# Fitting a minibinder to a TonB C-terminal domain

A surface of β-strands and loops poses a mixed chemical problem. A binder must cover exposed aromatic and aliphatic side chains while giving nearby charges and backbone groups partners to replace the water they lose. Here that surface belongs to a TonB C-terminal domain-containing protein from Candidatus Rokubacteria bacterium, and the binder is a helical protein of 90 residues.

Target sequence: MLSAVALAVLGLIDSATAQALHTQVANSLRVEWQRTTSLGGRPAIEGYVYNDSQFRIGGVRLRVEILDGSNQVVGETFGWVYGNIASRGRWPFSMPPPPADKSFRVAVESFHLVAREALGESP

Starting binder: SIFKIVKKYLELILKNAKNPQIAKIKQEILDDYFTIEEIKDLSDEELKEKVKKGLKIAKKALKENKDSDDEQLKFLLEDVIDFFEEVLEQ

Folding the sequences together gives this model.
């Protein structure tokens, strides 16, 4: 019978493994974005999130950092990628832009793993 | 043609249909009525009828979300409405 200490250690190992996997997947995500005019004629940020990992991901939240002339972050807004992103796939997004006179950058703020997908799964 | 652009726009909406954050607006626009396979085979007249239905649903959804803090959702609904109205003017 495992002791309470052994069970606690096994639990800590499982949590560390999950965090390491999440970090590995996070490092496999890329965001491409641009200021553009949407199909409805509105100013927008549009682009794609690319998932170069072996996992389908979902709940992808984007952070838009608004920059001043010294490239210091002076504000932030958030957006969503509305859809799950397949392993080795990409998914588009569209969102309101920051003020036209400000520079900005876009990064993935958070996501969750949905499922591991097989190699060569793309049709 | 304009209908290639409309089909691409409907495809983008359908790809967003599975996101829980738009679940309130998607039940009637983005469920099985608007599968990618159905869009590929639509005539121009059938596409306009789908756009008319989508426009009504999008306007209802925007009204139901006018007080929402989700500015991106409102932005997307307004964008869909503006695009669909332009298509129907063709």
């Amino acid at each position: 019978m495992l002791s309470a200490v052994a069970l606690a250690v096994l639990g800590l190992i499982d949590s560390a493994t999950a965090q390491a996997l999440h970090t590995q997947v996070a490092n496999s995500l890329r965001v491409e974005w641009q200021r553009t005019t949407s199909l409805g004629g509105r100013p927008a940020i549009e682009g794609y999130v690319y998932n170069d990992s072996q996992f389908r991901i979902g709940g992808v939240r984007l952070r838009v950092e608004i920059l001043d002339g010294s490239n210091q972050v002076v504000g932030e807004t958030f957006g969503w990628v509305y859809g799950n992103i397949a392993s080795r796939g990409r998914w588009p997004f569209s969102m309101p832009p920051p003020p036209a006179d400000k520079s900005f950058r876009v990064a993935v703020e958070s996501f969750h793993l949905v499922a591991r997908e097989a190699l060569g799964e793309s049709p | 043609s304009i209908f290639k652009i409309v089909k691409k726009y409907l495809e983008l909406i359908l790809k967003n249909a599975k996101n829980p954050q738009i679940a309130k607006i998607k039940q009637e626009i983005l469920d099985d009525y608007f599968t990618i396979e159905e869009i590929k085979d639509l005539s121009d007249e059938e596409l306009k009828e789908k756009v008319k239905k989508g426009l009504k649903i999008a306007k209802k959804a925007l009204k139901e979300n006018k007080d929402s803090d989700d500015e991106q959702l409102k932005f997307l609904l307004e964008d869909v409405i503006d695009f669909f109205e332009e298509v129907l003017e063709q």

Every structure and binding verdict here comes from computation rather than experiment. Each candidate adds mutations to the running best, which is initially the starting binder.

## Q72N and F83M

Q: In binder helix 5, Gln72 lies against the target's Gly79, Trp80, Tyr82, Met95 and Pro96 and hydrogen-bonds to its backbone at Trp80 and Ser94. Binder Phe83 rests on target Leu39. How does Q72N with F83M stack up against the running best?

A: Behind it, by prediction, so both are dropped. The candidate cannot be placed reliably on the target. Asparagine, a methylene shorter, may fail to reach the backbone, though losing the phenyl ring could also contribute.

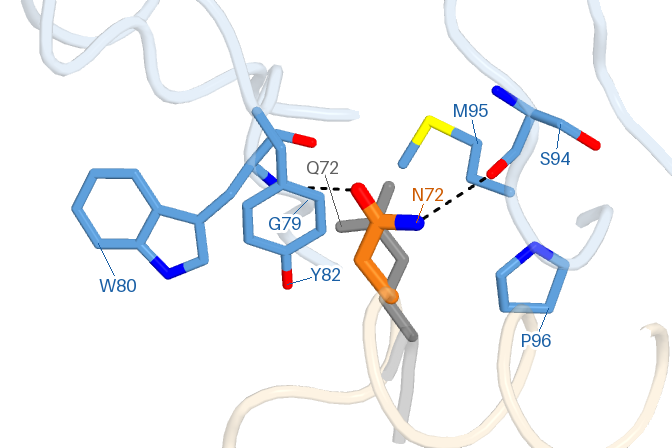
Q72N beside target Trp80, Tyr82 and Ser94, with the old side chain gray, the new one orange and target residues blue. Here and below, any dashes link polar atoms that lie close in one sampled model; some don't hold up in repeat predictions, and the text doesn't count them.

## L76M

Q: Binder Leu76, in helix 5, sits against target Tyr82 and Ser94. Does L76M give the target a stronger partner?

A: No, an about equivalent one in the model, and leucine stays. Methionine keeps the Tyr82 contact but not the one with Ser94, suggesting that either hydrophobic side chain can serve here.

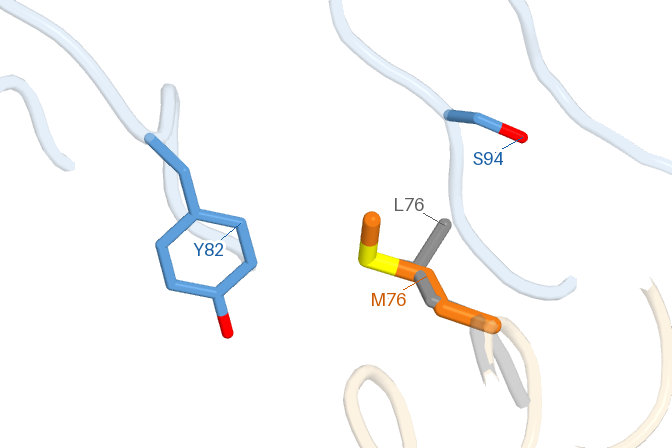
L76M with target Tyr82 and Ser94.

## N16Q and E71Q

Q: Asn16 in binder helix 1 leans on target Tyr82, while Glu71 in helix 5 grazes target Pro96. With N16Q and E71Q, would the binder hold on more firmly?

A: No, it is predicted to hold about as firmly, and neither is kept. Gln16 only brushes Tyr82, Gln71 still grazes Pro96, and binder Lys18 now meets target Asn84. Small losses and gains may cancel.

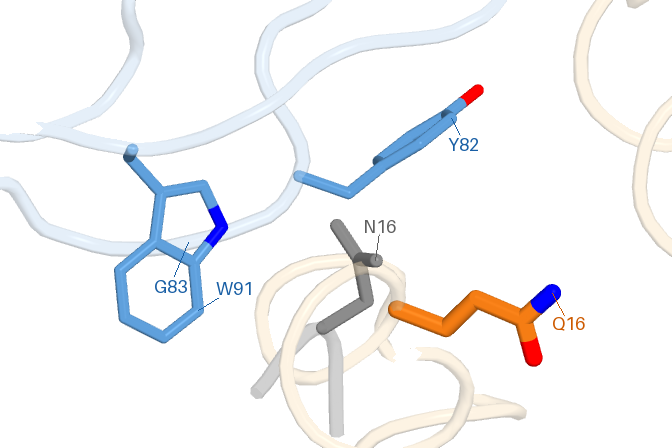
N16Q with target Tyr82, Gly83 and Trp91.

## E71Q and D79V

Q: In binder helix 5, Glu71 skims target Pro96, and Asp79 hydrogen-bonds to target Ser38 and the backbone of Gly40, against which it also rests. Does E71Q with D79V do anything to binding?

A: Yes, it greatly weakens predicted binding and is discarded. No dependable bound arrangement emerges. Since E71Q is tolerated alongside N16Q, suspicion falls on valine, whose side chain cannot accept hydrogen bonds from the target.

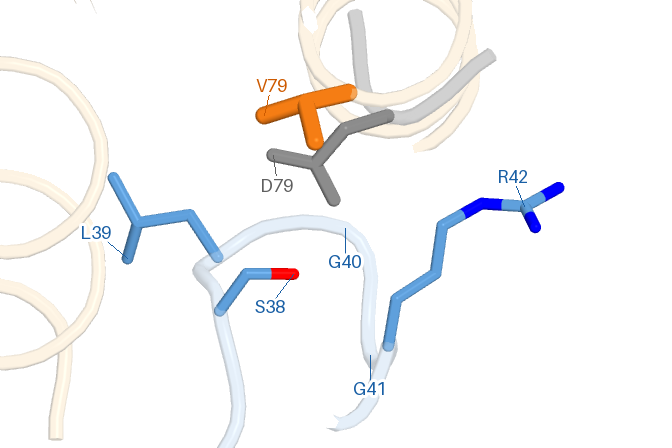
D79V, laid onto the earlier design's pose, with target Ser38 through Arg42.

## L12K and K15F

Q: In binder helix 1, Leu12 has no lasting target contact, and Lys15 only brushes target Tyr82 and Trp91. True or false: L12K with K15F would favor binding.

A: True, by a large predicted margin, and this becomes the running best. Lys12 lies against target Leu39 and forms a salt bridge with target Glu46. Phe15 settles onto target Trp91 and Pro92, its backbone hydrogen-bonding to Trp91. Binder Lys8 also gains contact with Leu39, and binder Phe75 with target Ser94. Charge pairing and aromatic packing plausibly secure helix 1, though their shares cannot be separated.

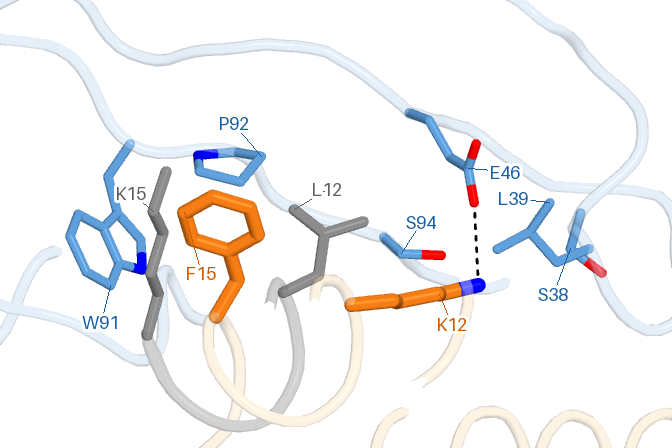
K15F and L12K with target Leu39, Glu46, Trp91 and Pro92.

## K12R and L76M

Q: Binder Lys12 touches target Leu39 and pairs with Glu46, while binder Leu76 meets target Tyr82. Can K12R with L76M be regarded as beneficial?

A: No, the pair is predicted to be strongly detrimental and is dropped. Arg12 loses lysine's contacts and just grazes target Pro92, while Met76 keeps Tyr82. Binder Phe15 loses its hold on target Trp91 and Pro92, and binder Asn16 meets Trp91 instead. L76M alone is neutral in the starting binder, so the likelier cause is arginine's bulkier tip unsettling helix 1.

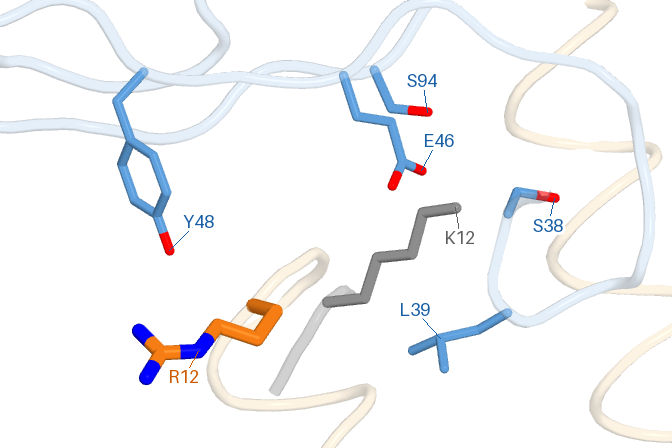
K12R with target Leu39, Glu46 and Tyr48.

## E71N and F75N

Q: In binder helix 5, Glu71 skims target Pro96, while Phe75 nestles among target Arg42, Ala44, Ser94, Met95 and Pro96. How does E71N with F75N compare with the running best?

A: Far behind it in predicted binding, so neither stays. The model finds no convincing placement. A small polar amide probably cannot cover the surface that the phenyl ring buries, although E71N may contribute.

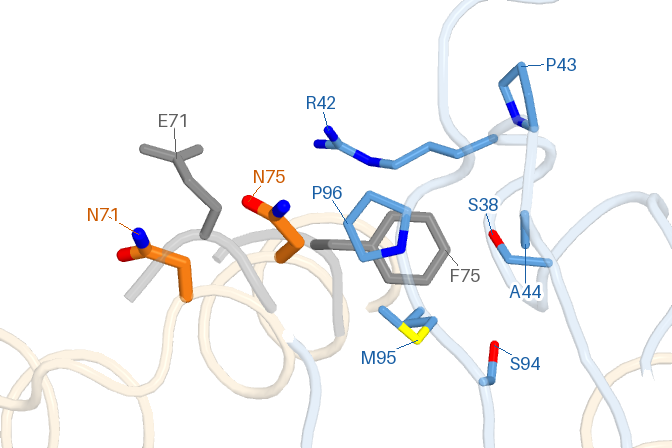
F75N and E71N with target Arg42, Ala44, Met95 and Pro96.

## K18V

Q: Lys18, in the binder loop after helix 1, lies along target Tyr82 and Gly83 and hydrogen-bonds to target Asn84. Does K18V make a stronger partner?

A: No, a weaker one by prediction, and lysine stays. Valine still touches Tyr82 and Gly83 but loses the hydrogen bond, and binder Phe75 parts from target Ser94. Lysine seems to suit this spot because it offers both a hydrocarbon stem and a hydrogen-bonding tip.

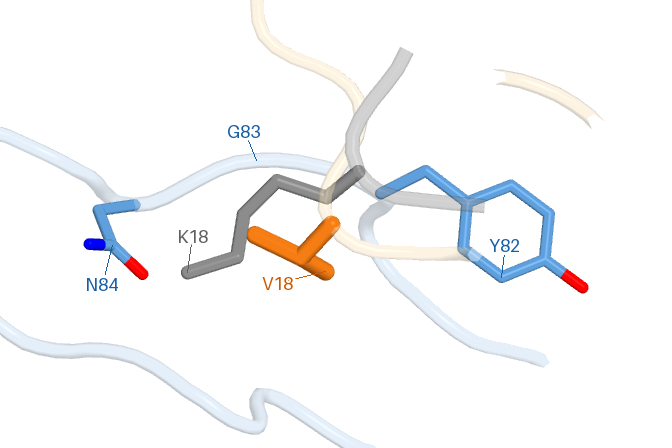
K18V with target Tyr82, Gly83 and Asn84.

## F15K and K26R

Q: Binder Phe15 covers target Trp91 and Pro92, its backbone bonding to Trp91, while Lys26 in binder helix 2 makes no persistent contact. With F15K and K26R, would the binder grip more firmly?

A: No, far less firmly in the model, and both are rejected. Lys15 keeps the same partners and Arg26 gains none, so the contacts do not explain the drop. Perhaps a flexible, charged chain complements those target rings less well than a phenyl group, but K26R cannot be excluded.

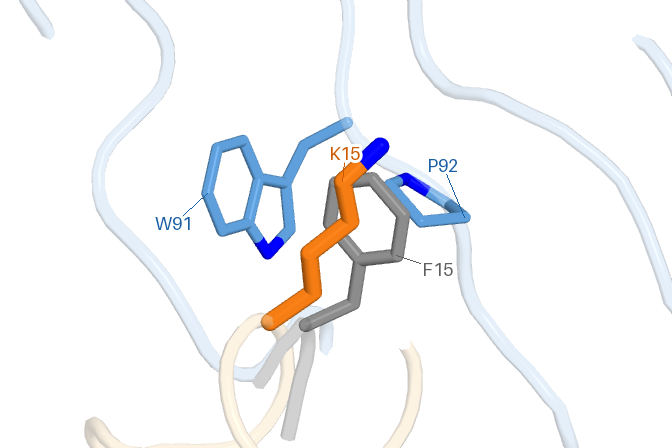
F15K with target Trp91 and Pro92.

## I2L

Q: Ile2, near the start of binder helix 1, has no regular contact with the target. Does I2L affect binding at all?

A: Yes, it strengthens predicted binding and joins the running best. Leu2 has no lasting target contact either, leaving the gain unexplained. Leucine generally suits helices better than β-branched isoleucine, so an indirect effect is possible.

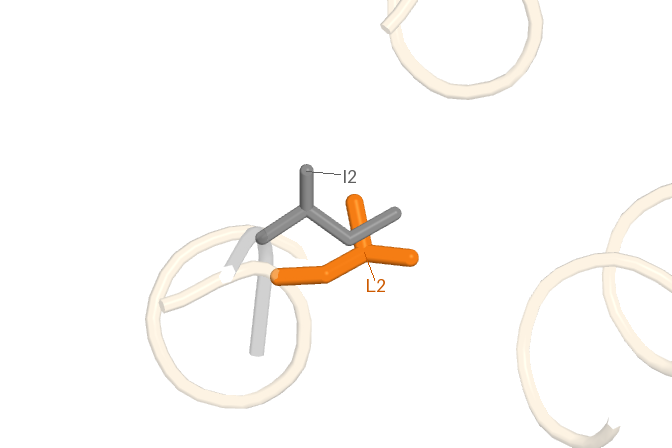
I2L, with no target residue close enough to be drawn.

## K8V and N16W

Q: In binder helix 1, Lys8 rests on target Leu39, and Asn16 on target Tyr82. True or false: K8V with N16W would favor binding.

A: False; the pair is expected to disfavor it greatly and is dropped. Val8 loses Leu39, while Trp16 still meets Tyr82. Binder Asn19 loses its hydrogen bond to Tyr82, and binder Phe75 its contact with target Ser94. Valine may be too short, tryptophan too bulky, or both.

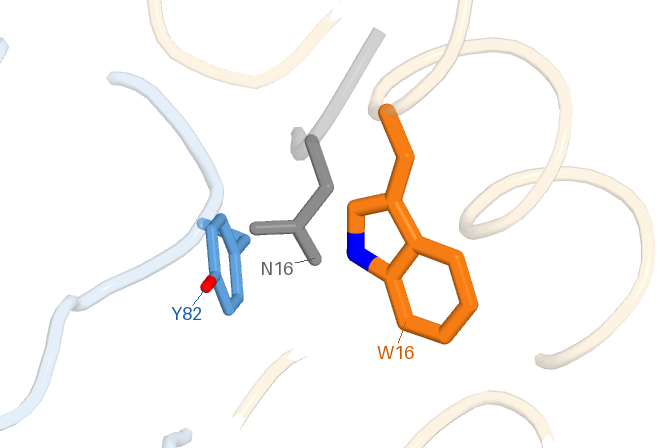
N16W beside target Tyr82, with the old binder laid onto the new pose.

## E78G and E86L

Q: In binder helix 5, Glu78 lies against target Arg42 and forms a salt bridge with it, while Glu86 has no stable target contact. Can E78G with E86L be considered beneficial?

A: No, it is computed to be highly detrimental, and the running best stands. Gly78 offers Arg42 only a backbone hydrogen bond, Leu86 scarcely reaches target Leu39, and binder Asn19 loses its bond to target Tyr82. Removing both acidic side chains may cost electrostatic attraction, but neither mutation is isolated.

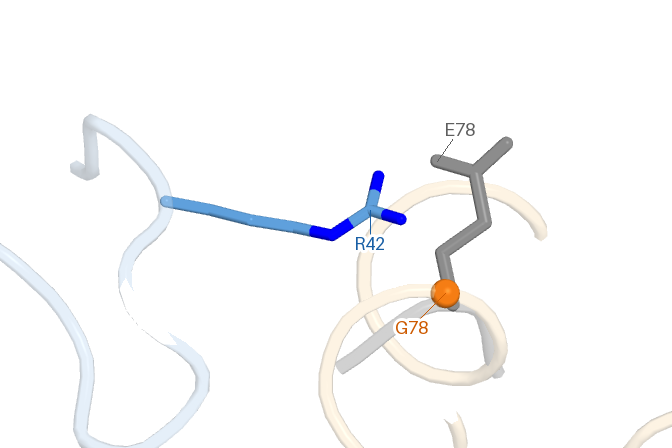
E78G with target Arg42.

## K18D and E78G

Q: Binder Lys18 contacts target Tyr82, Gly83 and Asn84, and binder Glu78 pairs with target Arg42. How does K18D with E78G measure up to the running best?

A: Far behind it, the model predicts, so the pair is discarded. Asp18 retains only Tyr82, and Gly78 trades the salt bridge for a backbone hydrogen bond. As with K18V, a shorter side chain loses Asn84, suggesting that reach matters, though glycine may share the blame.

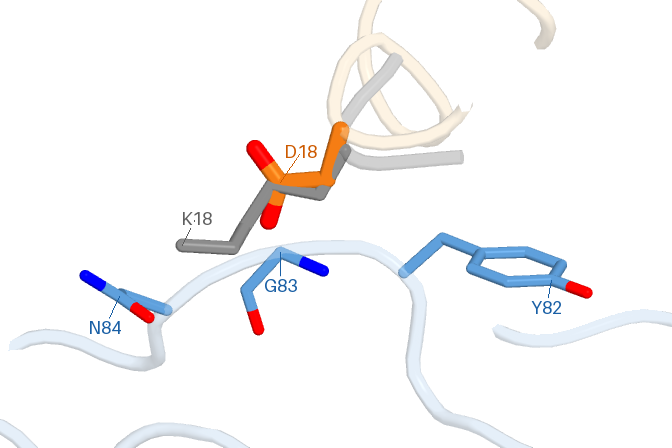
K18D with target Tyr82, Gly83 and Asn84.

## F75Y and E78P

Q: Binder Phe75 sits among target Arg42, Ala44, Ser94, Met95 and Pro96, with binder Glu78 bridging to Arg42. Does F75Y with E78P offer the target a stronger partner?

A: No, a much weaker one by prediction, and neither is kept. The bound geometry is too uncertain to assign contacts. Proline may distort helix 5, and tyrosine's hydroxyl may fit poorly against this largely nonpolar patch.

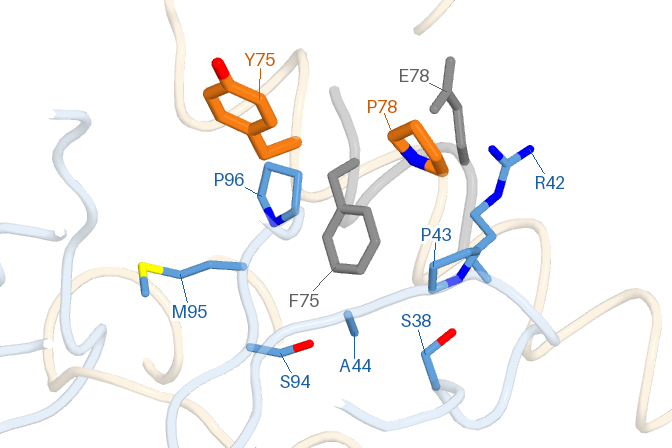
F75Y and E78P, laid onto the earlier design's pose, with target Arg42, Ala44, Met95 and Pro96.

## Y9W and F75I

Q: Tyr9 in binder helix 1 leans on target Leu39, and binder Phe75 covers the patch around target Ala44 and Met95. Given Y9W and F75I, would the binder hold more firmly?

A: No, its predicted hold is far weaker, and both are dropped. The model cannot position it with confidence. Isoleucine is hydrophobic but lacks a flat ring, so shape may matter; the larger Trp9 could also interfere.

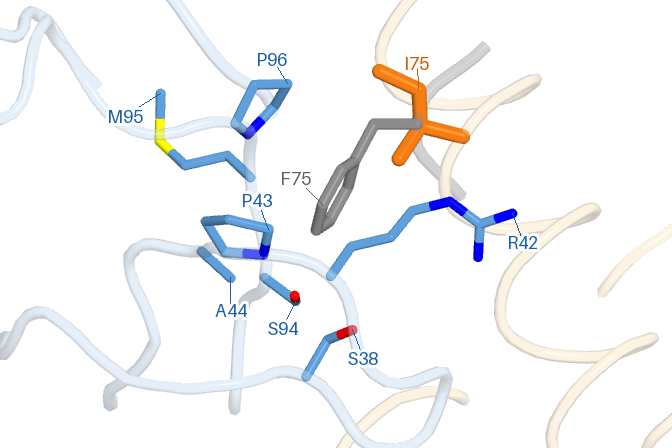
F75I with target Arg42, Ala44, Met95 and Pro96.

## F3H and E78G

Q: Phe3 in binder helix 1 has no sustained target contact, while binder Glu78 forms its salt bridge with target Arg42. Does F3H with E78G change binding at all?

A: Yes, it strengthens computed binding, and both enter the running best. His3 makes no lasting contact and Gly78 only grazes Arg42, so contacts do not account for the gain. The salt bridge appears dispensable here, and the fate of E78G candidates seems to depend on the accompanying mutation.

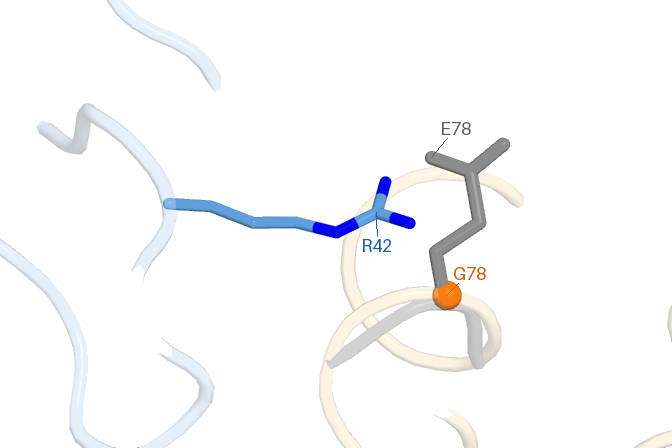
E78G beside target Arg42.

## F15Y and G78Q

Q: Binder Phe15 rests on target Trp91 and Pro92, with a backbone hydrogen bond to Trp91, and binder Gly78 skims target Arg42. True or false: F15Y with G78Q would favor binding.

A: False; it is predicted to disfavor binding, and neither stays. Tyr15 keeps phenylalanine's contacts and Gln78 lies against Arg42, so no lost contact explains the result. Partly burying the added polar groups might carry a cost.

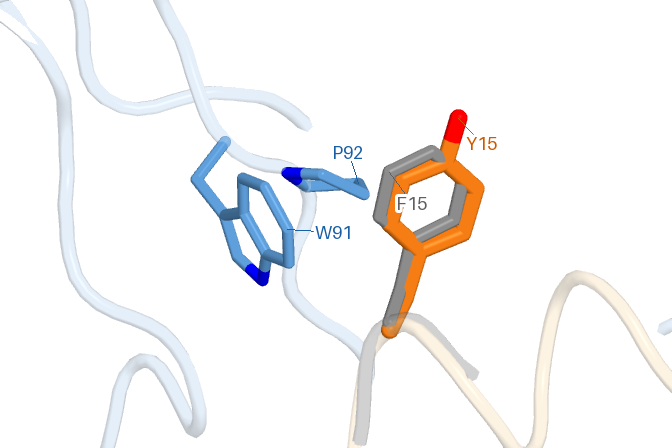
F15Y with target Trp91 and Pro92.

## The overall best: I2L, F3H, L12K, K15F and E78G

The F3H and E78G candidate, which inherits L12K, K15F and I2L, is the overall best. It has a confidently modelled interface and far better predicted binding than the start.

Final binder: SLHKIVKKYLEKILFNAKNPQIAKIKQEILDDYFTIEEIKDLSDEELKEKVKKGLKIAKKALKENKDSDDEQLKFLLGDVIDFFEEVLEQ

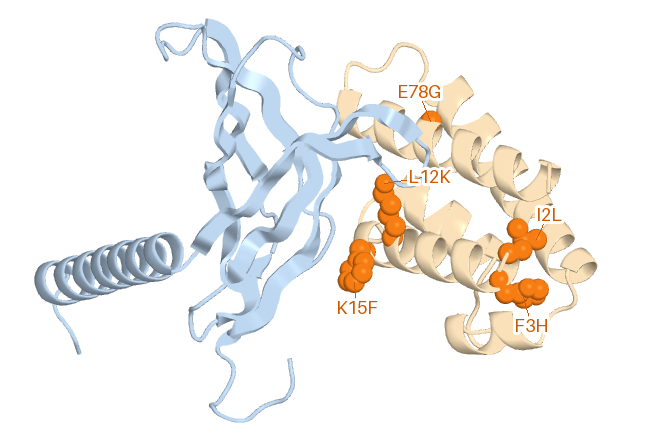
The whole final complex, with the target pale blue, the binder pale orange and side chains that differ from the start as orange spheres.

## What this target wants from a binder

Along binder helix 1, the predictions favor Lys12 paired with target Glu46, together with Phe15 over target Trp91 and Pro92. Binder Lys8 and Tyr9 cover target Leu39. In the following loop, they favor the long Lys18, which hydrogen-bonds to target Asn84, while binder Asn19 bonds to target Tyr82.

In helix 5, the favored design keeps the Gln72 amide for the target backbone at Trp80 and Ser94, the Phe75 ring for the patch around target Ala44 and Met95, and the Asp79 carboxylate for target Ser38 and Gly40. Support for these comes from paired mutations. Binder position 76 accepts leucine or, in the starting binder, methionine against target Tyr82. Binder Asp82 pairs with target Arg42, so position 78 need not always be acidic.

The predictions argue against shortening the hydrogen-bonding side chains at binder positions 18 and 72, making position 79 nonpolar, or replacing Phe15 or Phe75. Even seemingly conservative swaps, such as arginine at 12 or tyrosine at 15, appear only in candidates with weaker predicted binding.